A glutamine on one of the target's helices sits at the heart of this site, with the first and second binding loops of a nanobody gathered around it. The target is a DUF4358 domain-containing protein from Paenibacillus, possibly a single domain of it, and the binder is a 125-residue nanobody (VHH).

Target sequence: MKELDISNIKEHYSGVTVSDVSSAKVFVSTDGTAREFAIIEANSPQSADIIQSAISSYYNELMNKYQSENAEEYEHLRGYYIHRTRNYVILTISDSTGSGNQLVESYLDKINYDKRA

Starting design: QVQLVESGGGSVQAGGSLRLSCAASGSIRSFLLMGWFRQAPGKEREGVAALAVYTGNTYYANSVKGRFTVSLDNAKNTVYLQMNSLKPEDTALYYCAAAYSMSFLNLEKELYDYWGQGTQVTVSA

Structure prediction before any mutation:
């Protein structure tokens, strides 16, 4: 996997600009699969809504592309997981939804970030 | 703290219709997923319908597909479940639920973070 430069975030997630983002780690596959891991901290709740909308649209577009091109990769996309907590928006596309959820939980514990109470 | 309050339950004859409402005390836009669940006596709570807040995509259990419709009114901060062609087996306590997560398992109760108190739906033969 390869880390995207934050300056390229608008090209990757249409509708998000650098000014929406306080911090981001975005990793994409380099082997032609749809695997992805993104943790984006928004500058405000309003920016988090924008990022959440952009990530949801991005995922839908990815599903549409792979549904017509490759059934195997389309099945990998079914292992997606999207999570929002406060100003964080997180996307994982991995082997399963369970693996994505565990990864998100581990990251949030590491940064002492509570799930919404 | 977000609270979810269901309304619109009641008794109806088979073939009838009901519309359930779920009002949220906080903004629904902070959630990724809104869902409706139901529980009949002696059974496990099961997912009925779900709506992805930002895309509008809807998901249904096979047992209700074509009969039930989930929808969202952002201005009223309210989610609806329109239930048509009701059958006695639809008799249950219906719960509204909300999640900060979204996945393909969008009808699984474990994905959801907040729950209402439930509203009873009774369908007589």
């Amino acid at each position: 996997m390869k880390e995207l430069d934050i300056s390229n975030i608008k090209e990757h997630y249409s509708g998000v600009t650098v000014s929406d983002v306080s911090s981001a780690k975005v990793f994409v596959s380099t082997d032609g699969t749809a695997r992805e891991f993104a943790i984006i901290e928004a500058n405000s709740p309003q920016s988090a809504d924008i990022i959440q909308s952009a990530i949801s649209s991005y995922y839908n577009e990815l599903m549409n592309k792979y549904q017509s091109e490759n059934a195997e990769e389309y099945e990998h996309l079914r292992g997606y997981y999207i999570h929002r907590t406060r100003n964080y928006v997180i996307l994982t596309i991995s082997d399963s939804t369970g693996s994505g959820n565990q990864l998100v939980e581990s990251y949030l514990d590491k940064i002492n970030y509570d799930k919404r109470a | 703290q977000v609270q979810l309050v269901e309304s619109g339950g009641g008794s109806v004859q088979a073939g009838g219709s009901l519309r359930l409402s779920c009002a949220a005390s906080g903004s629904i836009r902070s959630f990724l997923l809104m869902g409706w669940f139901r529980q009949a006596p002696g059974k496990e709570r099961e997912g009925v319908a779900a709506l992805a807040v930002y895309t509008g995509n809807t998901y249904y259990a096979n047992s209700v597909k074509g009969r039930f419709t989930v929808s969202l009114d952002n201005a009223k901060n309210t989610v609806y479940l329109q239930m048509n062609s009701l059958k006695p087996e639809d008799t249950a306590l219906y719960y509204c639920a909300a999640a900060y997560s979204m996945s393909f398992l969008n009808l699984e109760k474990e994905l959801y973070d907040y729950w209402g108190q439930g509203t009873q739906v009774t369908v007589s033969a």

Residues are numbered sequentially along each chain, with no antibody numbering scheme. Every structure and binding outcome here comes from computation, not measurement.

The glutamine is the target's Q52, on a helix that also presents S53, S56 and N60 to the binder's CDR1 and CDR2. CDR3 runs along the target's strand from Y81 to R84 and reaches the neighbouring R78 and Y80. Each candidate applies one or more swaps to the working design, the best one so far, and is compared with it.

We begin with Y114N, at a CDR3 tyrosine that has no steady contact with the target. Looking at this swap, the predicted binding verdict is favorable, and Y114N joins the working design. The asparagine makes no steady contact either, so the interface does not explain the gain. An indirect effect on the loop's shape is possible.

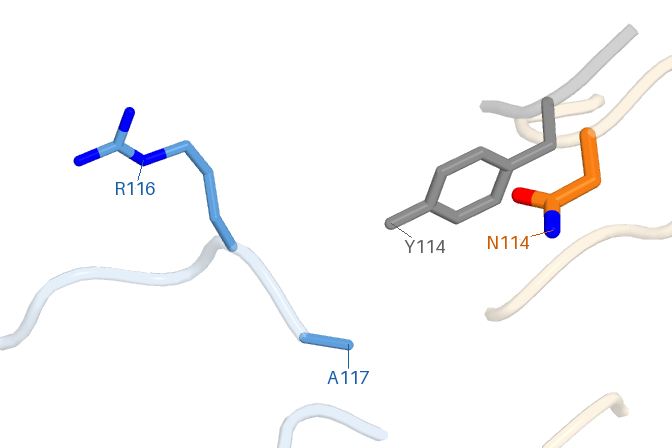
Y114N near the target's R116 and A117, with the old side chain gray, the new one orange and target residues blue. Dashes in these pictures mark polar contacts in a single prediction; the description keeps to bonds found in a majority of the models.

L32Q+Y100I changes two loops. In CDR1, L32 rests against the target's Q52, I82 and R84, while in CDR3, Y100 forms a backbone-to-backbone hydrogen bond with the target's R84. What the pair produces is much weaker predicted binding. The model cannot place this binder with confidence, and either swap could be responsible.

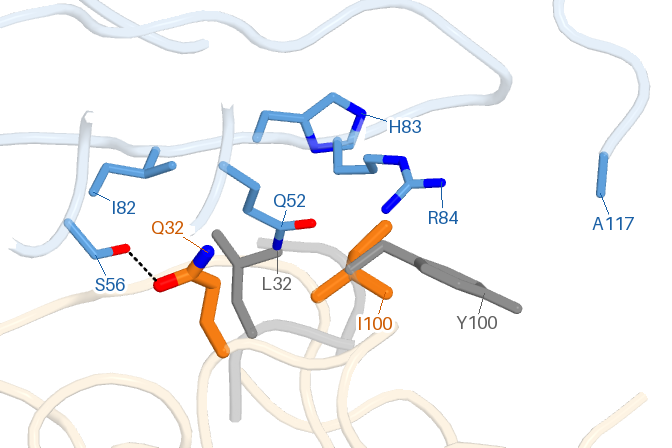
L32Q+Y100I with the target's Q52, I82, H83 and R84.

S30E+N57Y alters CDR1's S30, which lies against the target's R84, and CDR2's N57, which hydrogen-bonds to the target's N60. Applied to the working design, the pair is predicted to disfavor binding. E30 only grazes R84, despite their opposite charges. Y57 keeps a hydrogen bond to N60 and also leans on it, while the binder's F104 loses the target's M63. The cost cannot be assigned to one swap.

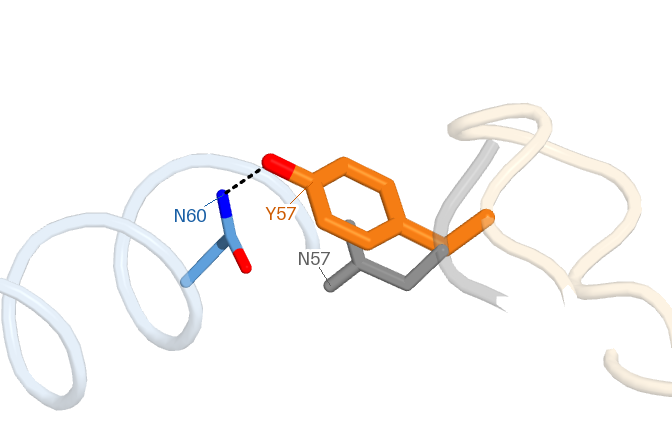
N57Y beside the target's N60.

S103D replaces a CDR3 serine that has a backbone hydrogen bond to the target's Y80. The modelled interaction between the target and this variant suffers badly, and no reliable pose emerges. Aspartate is larger than serine and charged, so it may be hard to accommodate where the loop lies close to the target.

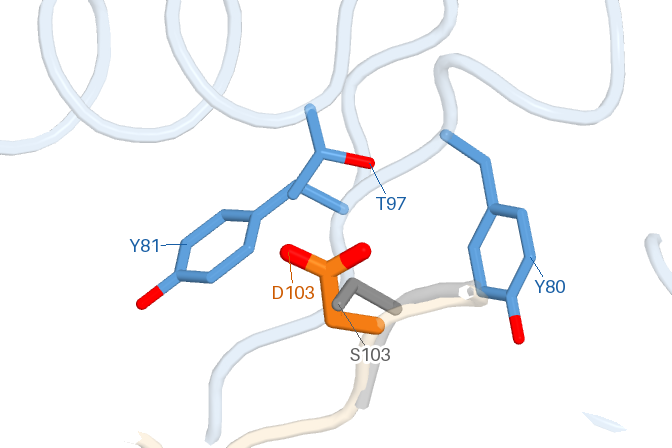
S103D laid onto the earlier design's pose, with the target's Y80, Y81 and T97.

Y54I changes the CDR2 tyrosine that sits against the target's Q52 and S53. When it is introduced into the working design, predicted binding is weakened. Isoleucine keeps both neighbours and adds the target's S56, so touching more is not enough. A branched, purely hydrocarbon side chain is probably a poor partner for this patch of amide and hydroxyl groups.

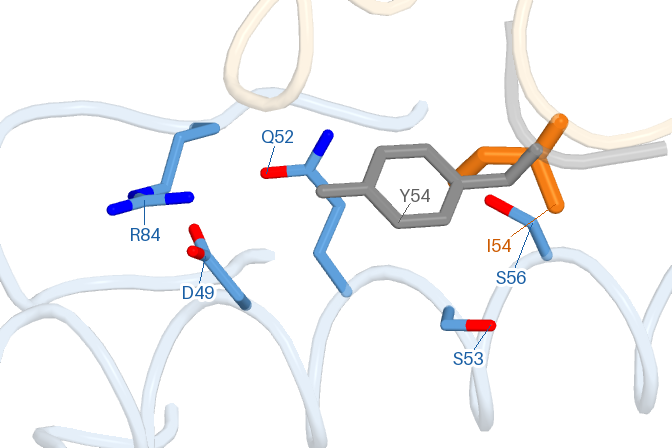
Y54I with the target's Q52, S53 and S56.

L32S shortens the CDR1 leucine lying against the target's Q52, I82 and R84. Against the working design, it is predicted to be far weaker, with no dependable docking arrangement. Serine may simply be too short to fill the space between the target's helix and strand.

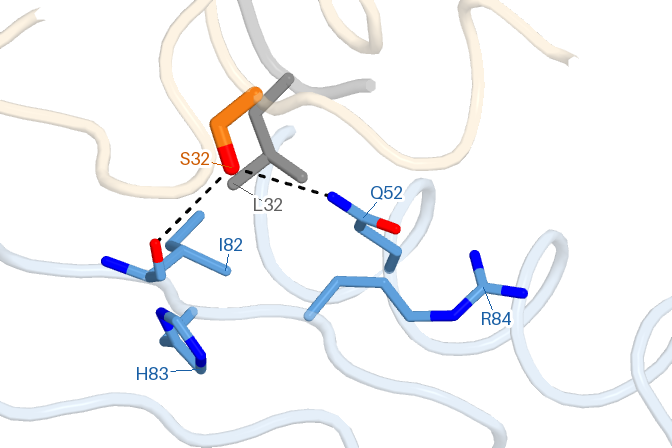
L32S with the target's Q52, I82, H83 and R84.

S101Y+M102V changes the middle of CDR3. S101 hydrogen-bonds to the target's Y81 and H83 and nestles against Y81, while M102 touches the target's Y80 and pairs its backbone with I82. The computed verdict on binding is strongly unfavorable, and the complex has no trustworthy pose. A bulky ring at 101 could crowd the strand, but the two effects cannot be separated here.

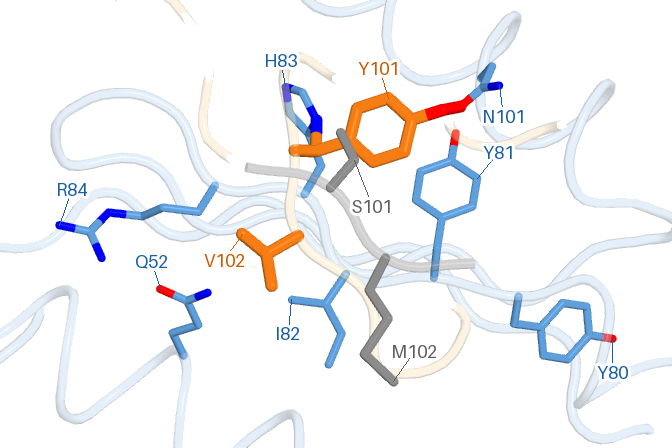
S101Y+M102V with the target's Y80, Y81, I82, H83 and R84.

Y100D puts an acid at the CDR3 position whose backbone pairs with the target's R84. What it produces is far weaker predicted binding, and the binder's placement becomes uncertain. Aspartate could in principle make the same backbone bond, so the tyrosine side chain probably matters in another way, perhaps by holding the loop in shape.

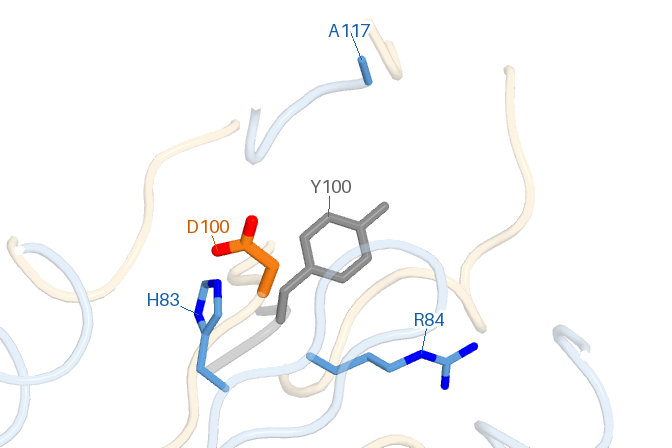
Y100D with the target's H83, R84 and A117.

Y100E+L105F combines a longer acid at that backbone-paired position with a swap at CDR3's L105, which has no lasting target contact. Applied to the working design, the pair strongly disfavors binding in the model. E100 keeps the R84 pairing and adds a backbone hydrogen bond to the target's H83, while F105 finds no steady partner. The binder's Y54 also gains a hydrogen bond to R84, and its M102 packs against the target's I82. These added contacts leave the loss unexplained.

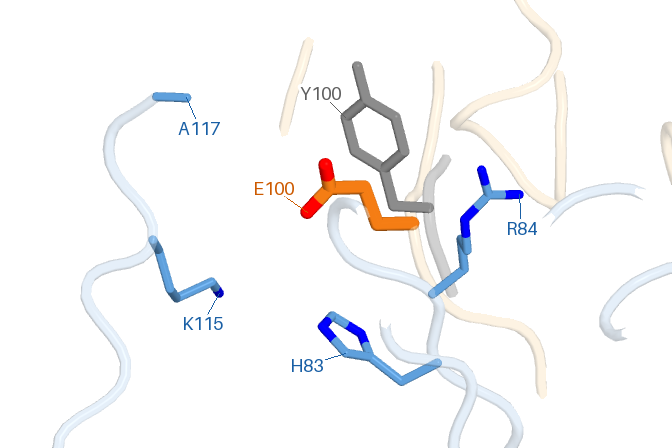
Y100E with the target's H83, R84, K115 and A117.

Y100W enlarges the ring on the binder residue paired with the target's R84. The predicted interaction suffers, though less than with the acids. Tryptophan retains the backbone bond and reaches R116 and A117 at the target's C-terminus, but the binder's F104 loses the target's M63 and Y80. An aromatic ring seems better tolerated here, although the larger one may displace the loop.

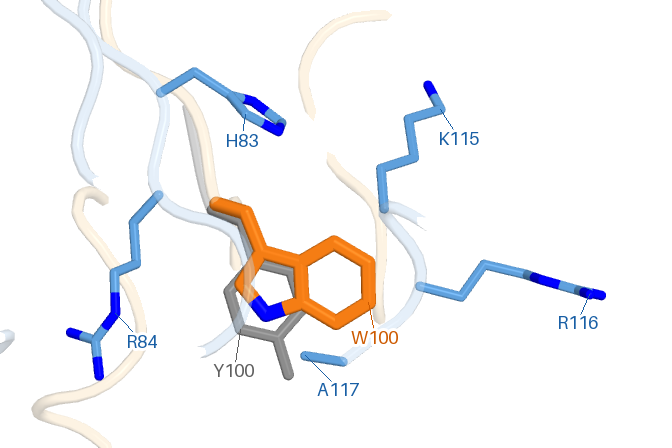
Y100W with the target's R84, R116 and A117.

F104L replaces the CDR3 phenylalanine that lies among the target's M63, R78 and Y80. With this swap in the working design, binding is expected to weaken. Leucine still meets R78 and Y80 but no longer M63. A flat aromatic ring probably fits against the arginine and tyrosine better than a smaller, branched side chain does.

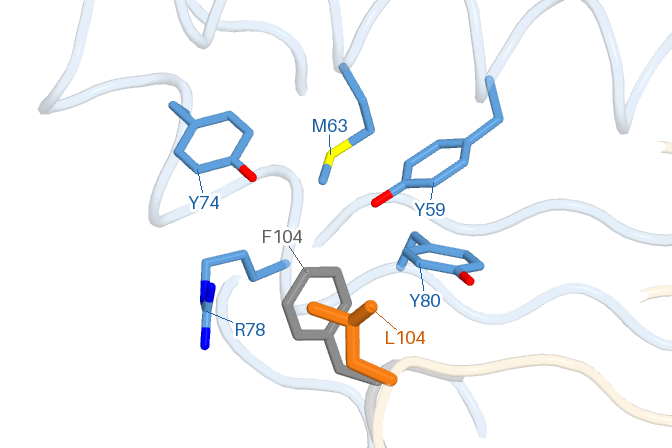
F104L with the target's M63, R78 and Y80.

S30Y+F104R changes the binder's S30, which touches the target's R84, along with that same phenylalanine among M63, R78 and Y80. Compared with the working design, the pair is weaker in the prediction. Y30 still touches R84. R104 keeps only R78, bringing two positive charges close together. Repulsion and lost packing are plausible causes, though S30Y may contribute.

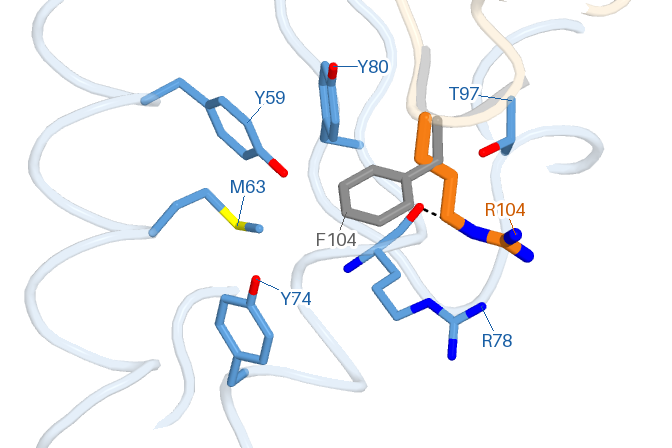
F104R with the target's M63, R78 and Y80.

S101I+S103D replaces two CDR3 serines: S101, hydrogen-bonded to the target's Y81 and H83, and S103, with its backbone bond to the target's Y80. Looking at the pair, the predicted verdict is strongly unfavorable, and the model settles on no convincing pose. Isoleucine lacks serine's hydroxyl, but S103D already has this effect alone, so we learn little about position 101.

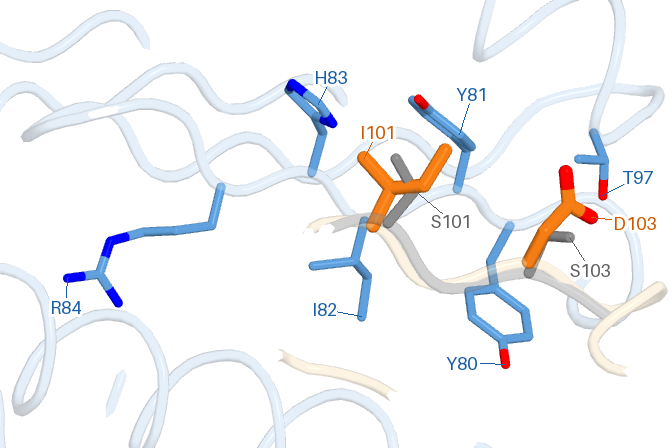
S101I+S103D laid onto the earlier design's pose, with the target's Y80, Y81, H83 and T97.

Y100E now appears alone, again at the residue whose backbone pairs with the target's R84. It produces much weaker computed binding, this time without a reliable pose. Glutamate is therefore enough for a large predicted loss without L105F. As with aspartate, a nearby target arginine does not make an acid a good substitute for the ring.

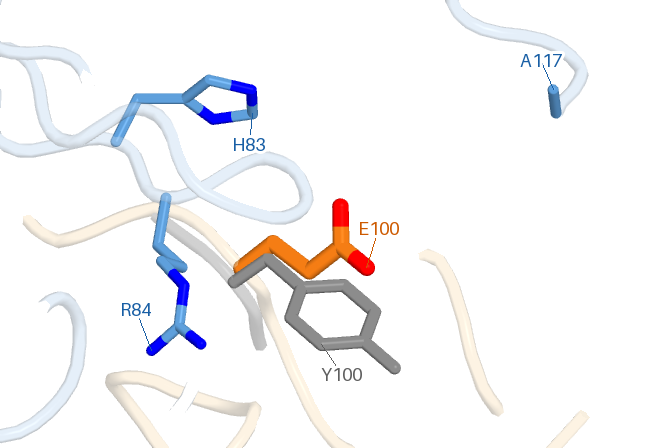
Y100E with the target's H83, R84 and A117.

Y54H returns to the CDR2 tyrosine resting on the target's Q52 and S53. Applied to the working design, it is predicted to favor binding, and it is carried forward alongside Y114N. Histidine keeps both contacts and adds a hydrogen bond to Q52. Its compact polar ring can both pack and bond, which may explain the contrast with isoleucine. The binder's F104 loses the target's M63 and Y80, so those contacts appear dispensable in this setting.

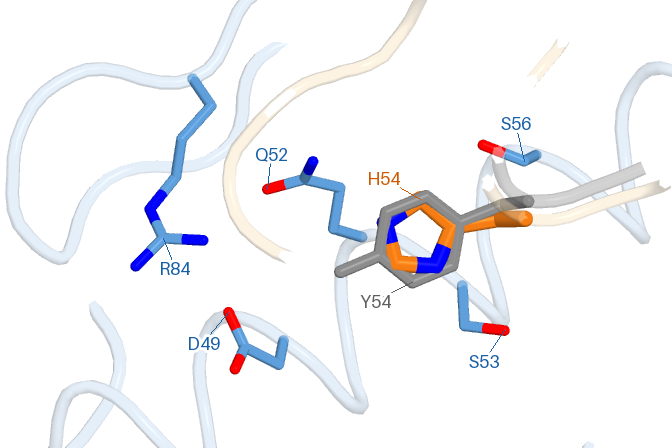
Y54H with the target's Q52, S53 and S56.

M102V isolates the swap at the CDR3 methionine, which touches the target's Y80 and pairs its backbone with I82. The modelled interaction suffers greatly. Valine keeps both contacts and also packs against I82, and the binder's F104 regains Y80, but its S103 loses the backbone hydrogen bond to Y80. The contacts alone hardly account for so large a drop. Valine's branching close to the backbone may strain the loop.

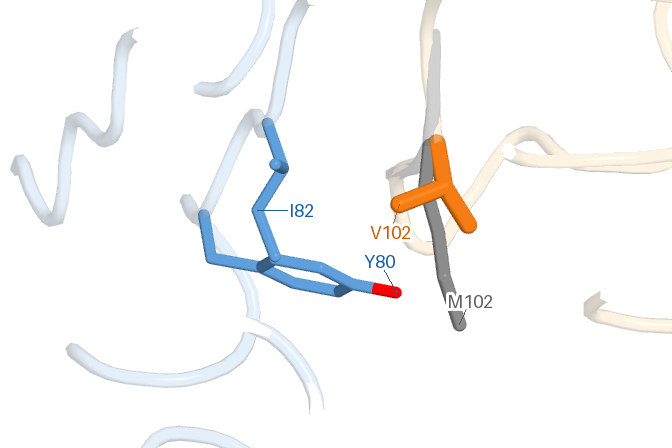
M102V with the target's Y80 and I82.

L32N+L105G changes CDR1's L32, which now lies against the target's Q52, I82 and H83, and CDR3's L105, which has no steady contact. When the pair is introduced, predicted binding is improved, and both swaps are kept. N32 hydrogen-bonds to Q52 while still touching I82, and G105 has no steady partner. The binder's R29 and H54 gain hydrogen bonds to the target's S53, and its S30 settles against R84. Meanwhile, backbone hydrogen bonds from the binder's R29, Y100 and S103 to the target's Q52, H83 and Y80, respectively, are lost. Asparagine, close to leucine in size but polar, may suit the gap between Q52 and I82, although the glycine could also matter by freeing CDR3.

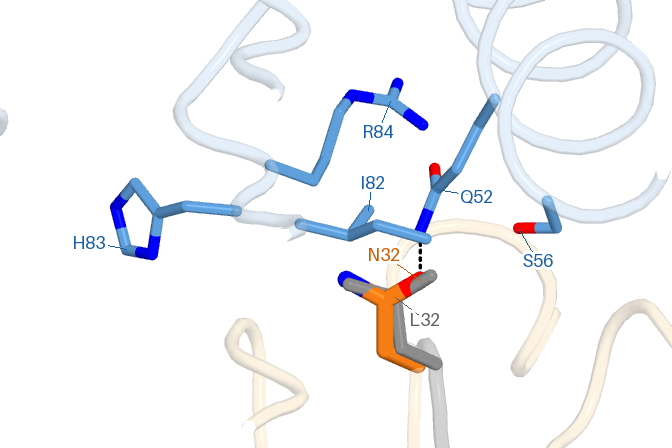
L32N with the target's Q52, I82, H83 and R84.

The best design overall is thus L32N+Y54H+L105G+Y114N. It is predicted to bind far better than the start, and its interface is modelled with confidence.

Final design: QVQLVESGGGSVQAGGSLRLSCAASGSIRSFNLMGWFRQAPGKEREGVAALAVHTGNTYYANSVKGRFTVSLDNAKNTVYLQMNSLKPEDTALYYCAAAYSMSFGNLEKELYDNWGQGTQVTVSA

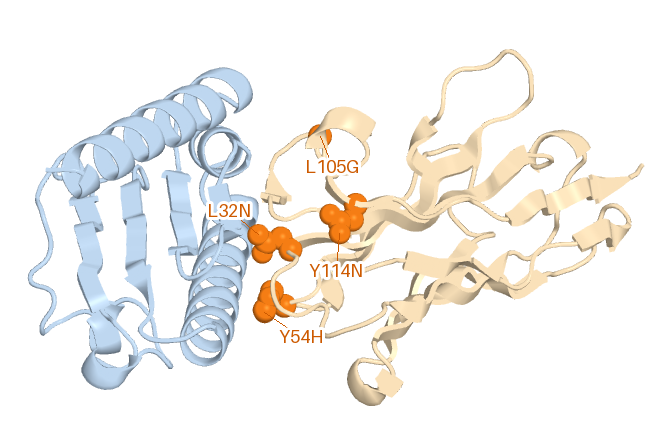
The whole final complex, with the target pale blue, the binder pale orange and side chains that differ from the start as orange spheres.

On the target's helix, the predictions favor polar partners of moderate size. Q52 takes hydrogen bonds from the binder's N32 and H54 and through the backbone at S30 and F31, while the target's S53 bonds to R29 and H54. Histidine is the preferred residue tried at 54. Asparagine fits at 32, with the caution that it is only seen together with L105G. Farther along, the binder's T55 rests on S56 and its N57 bonds to N60.

Along the target's strand, the predictions favor keeping CDR3 from 100 to 104 as it starts. Y100 and M102 pair their backbones with the target's R84 and with Y81 and I82, and they do best as a tyrosine and an unbranched methionine. The small S101 hydrogen-bonds to the target's Y80 and H83, though it is never swapped alone. Serine is preferred to aspartate at 103, and F104 offers an aromatic face to the target's R78. The changes to avoid are acids at 100 or 103, tryptophan at 100, valine at 102, isoleucine at 54, serine at 32, leucine at 104 and, probably, a positive charge beside R78.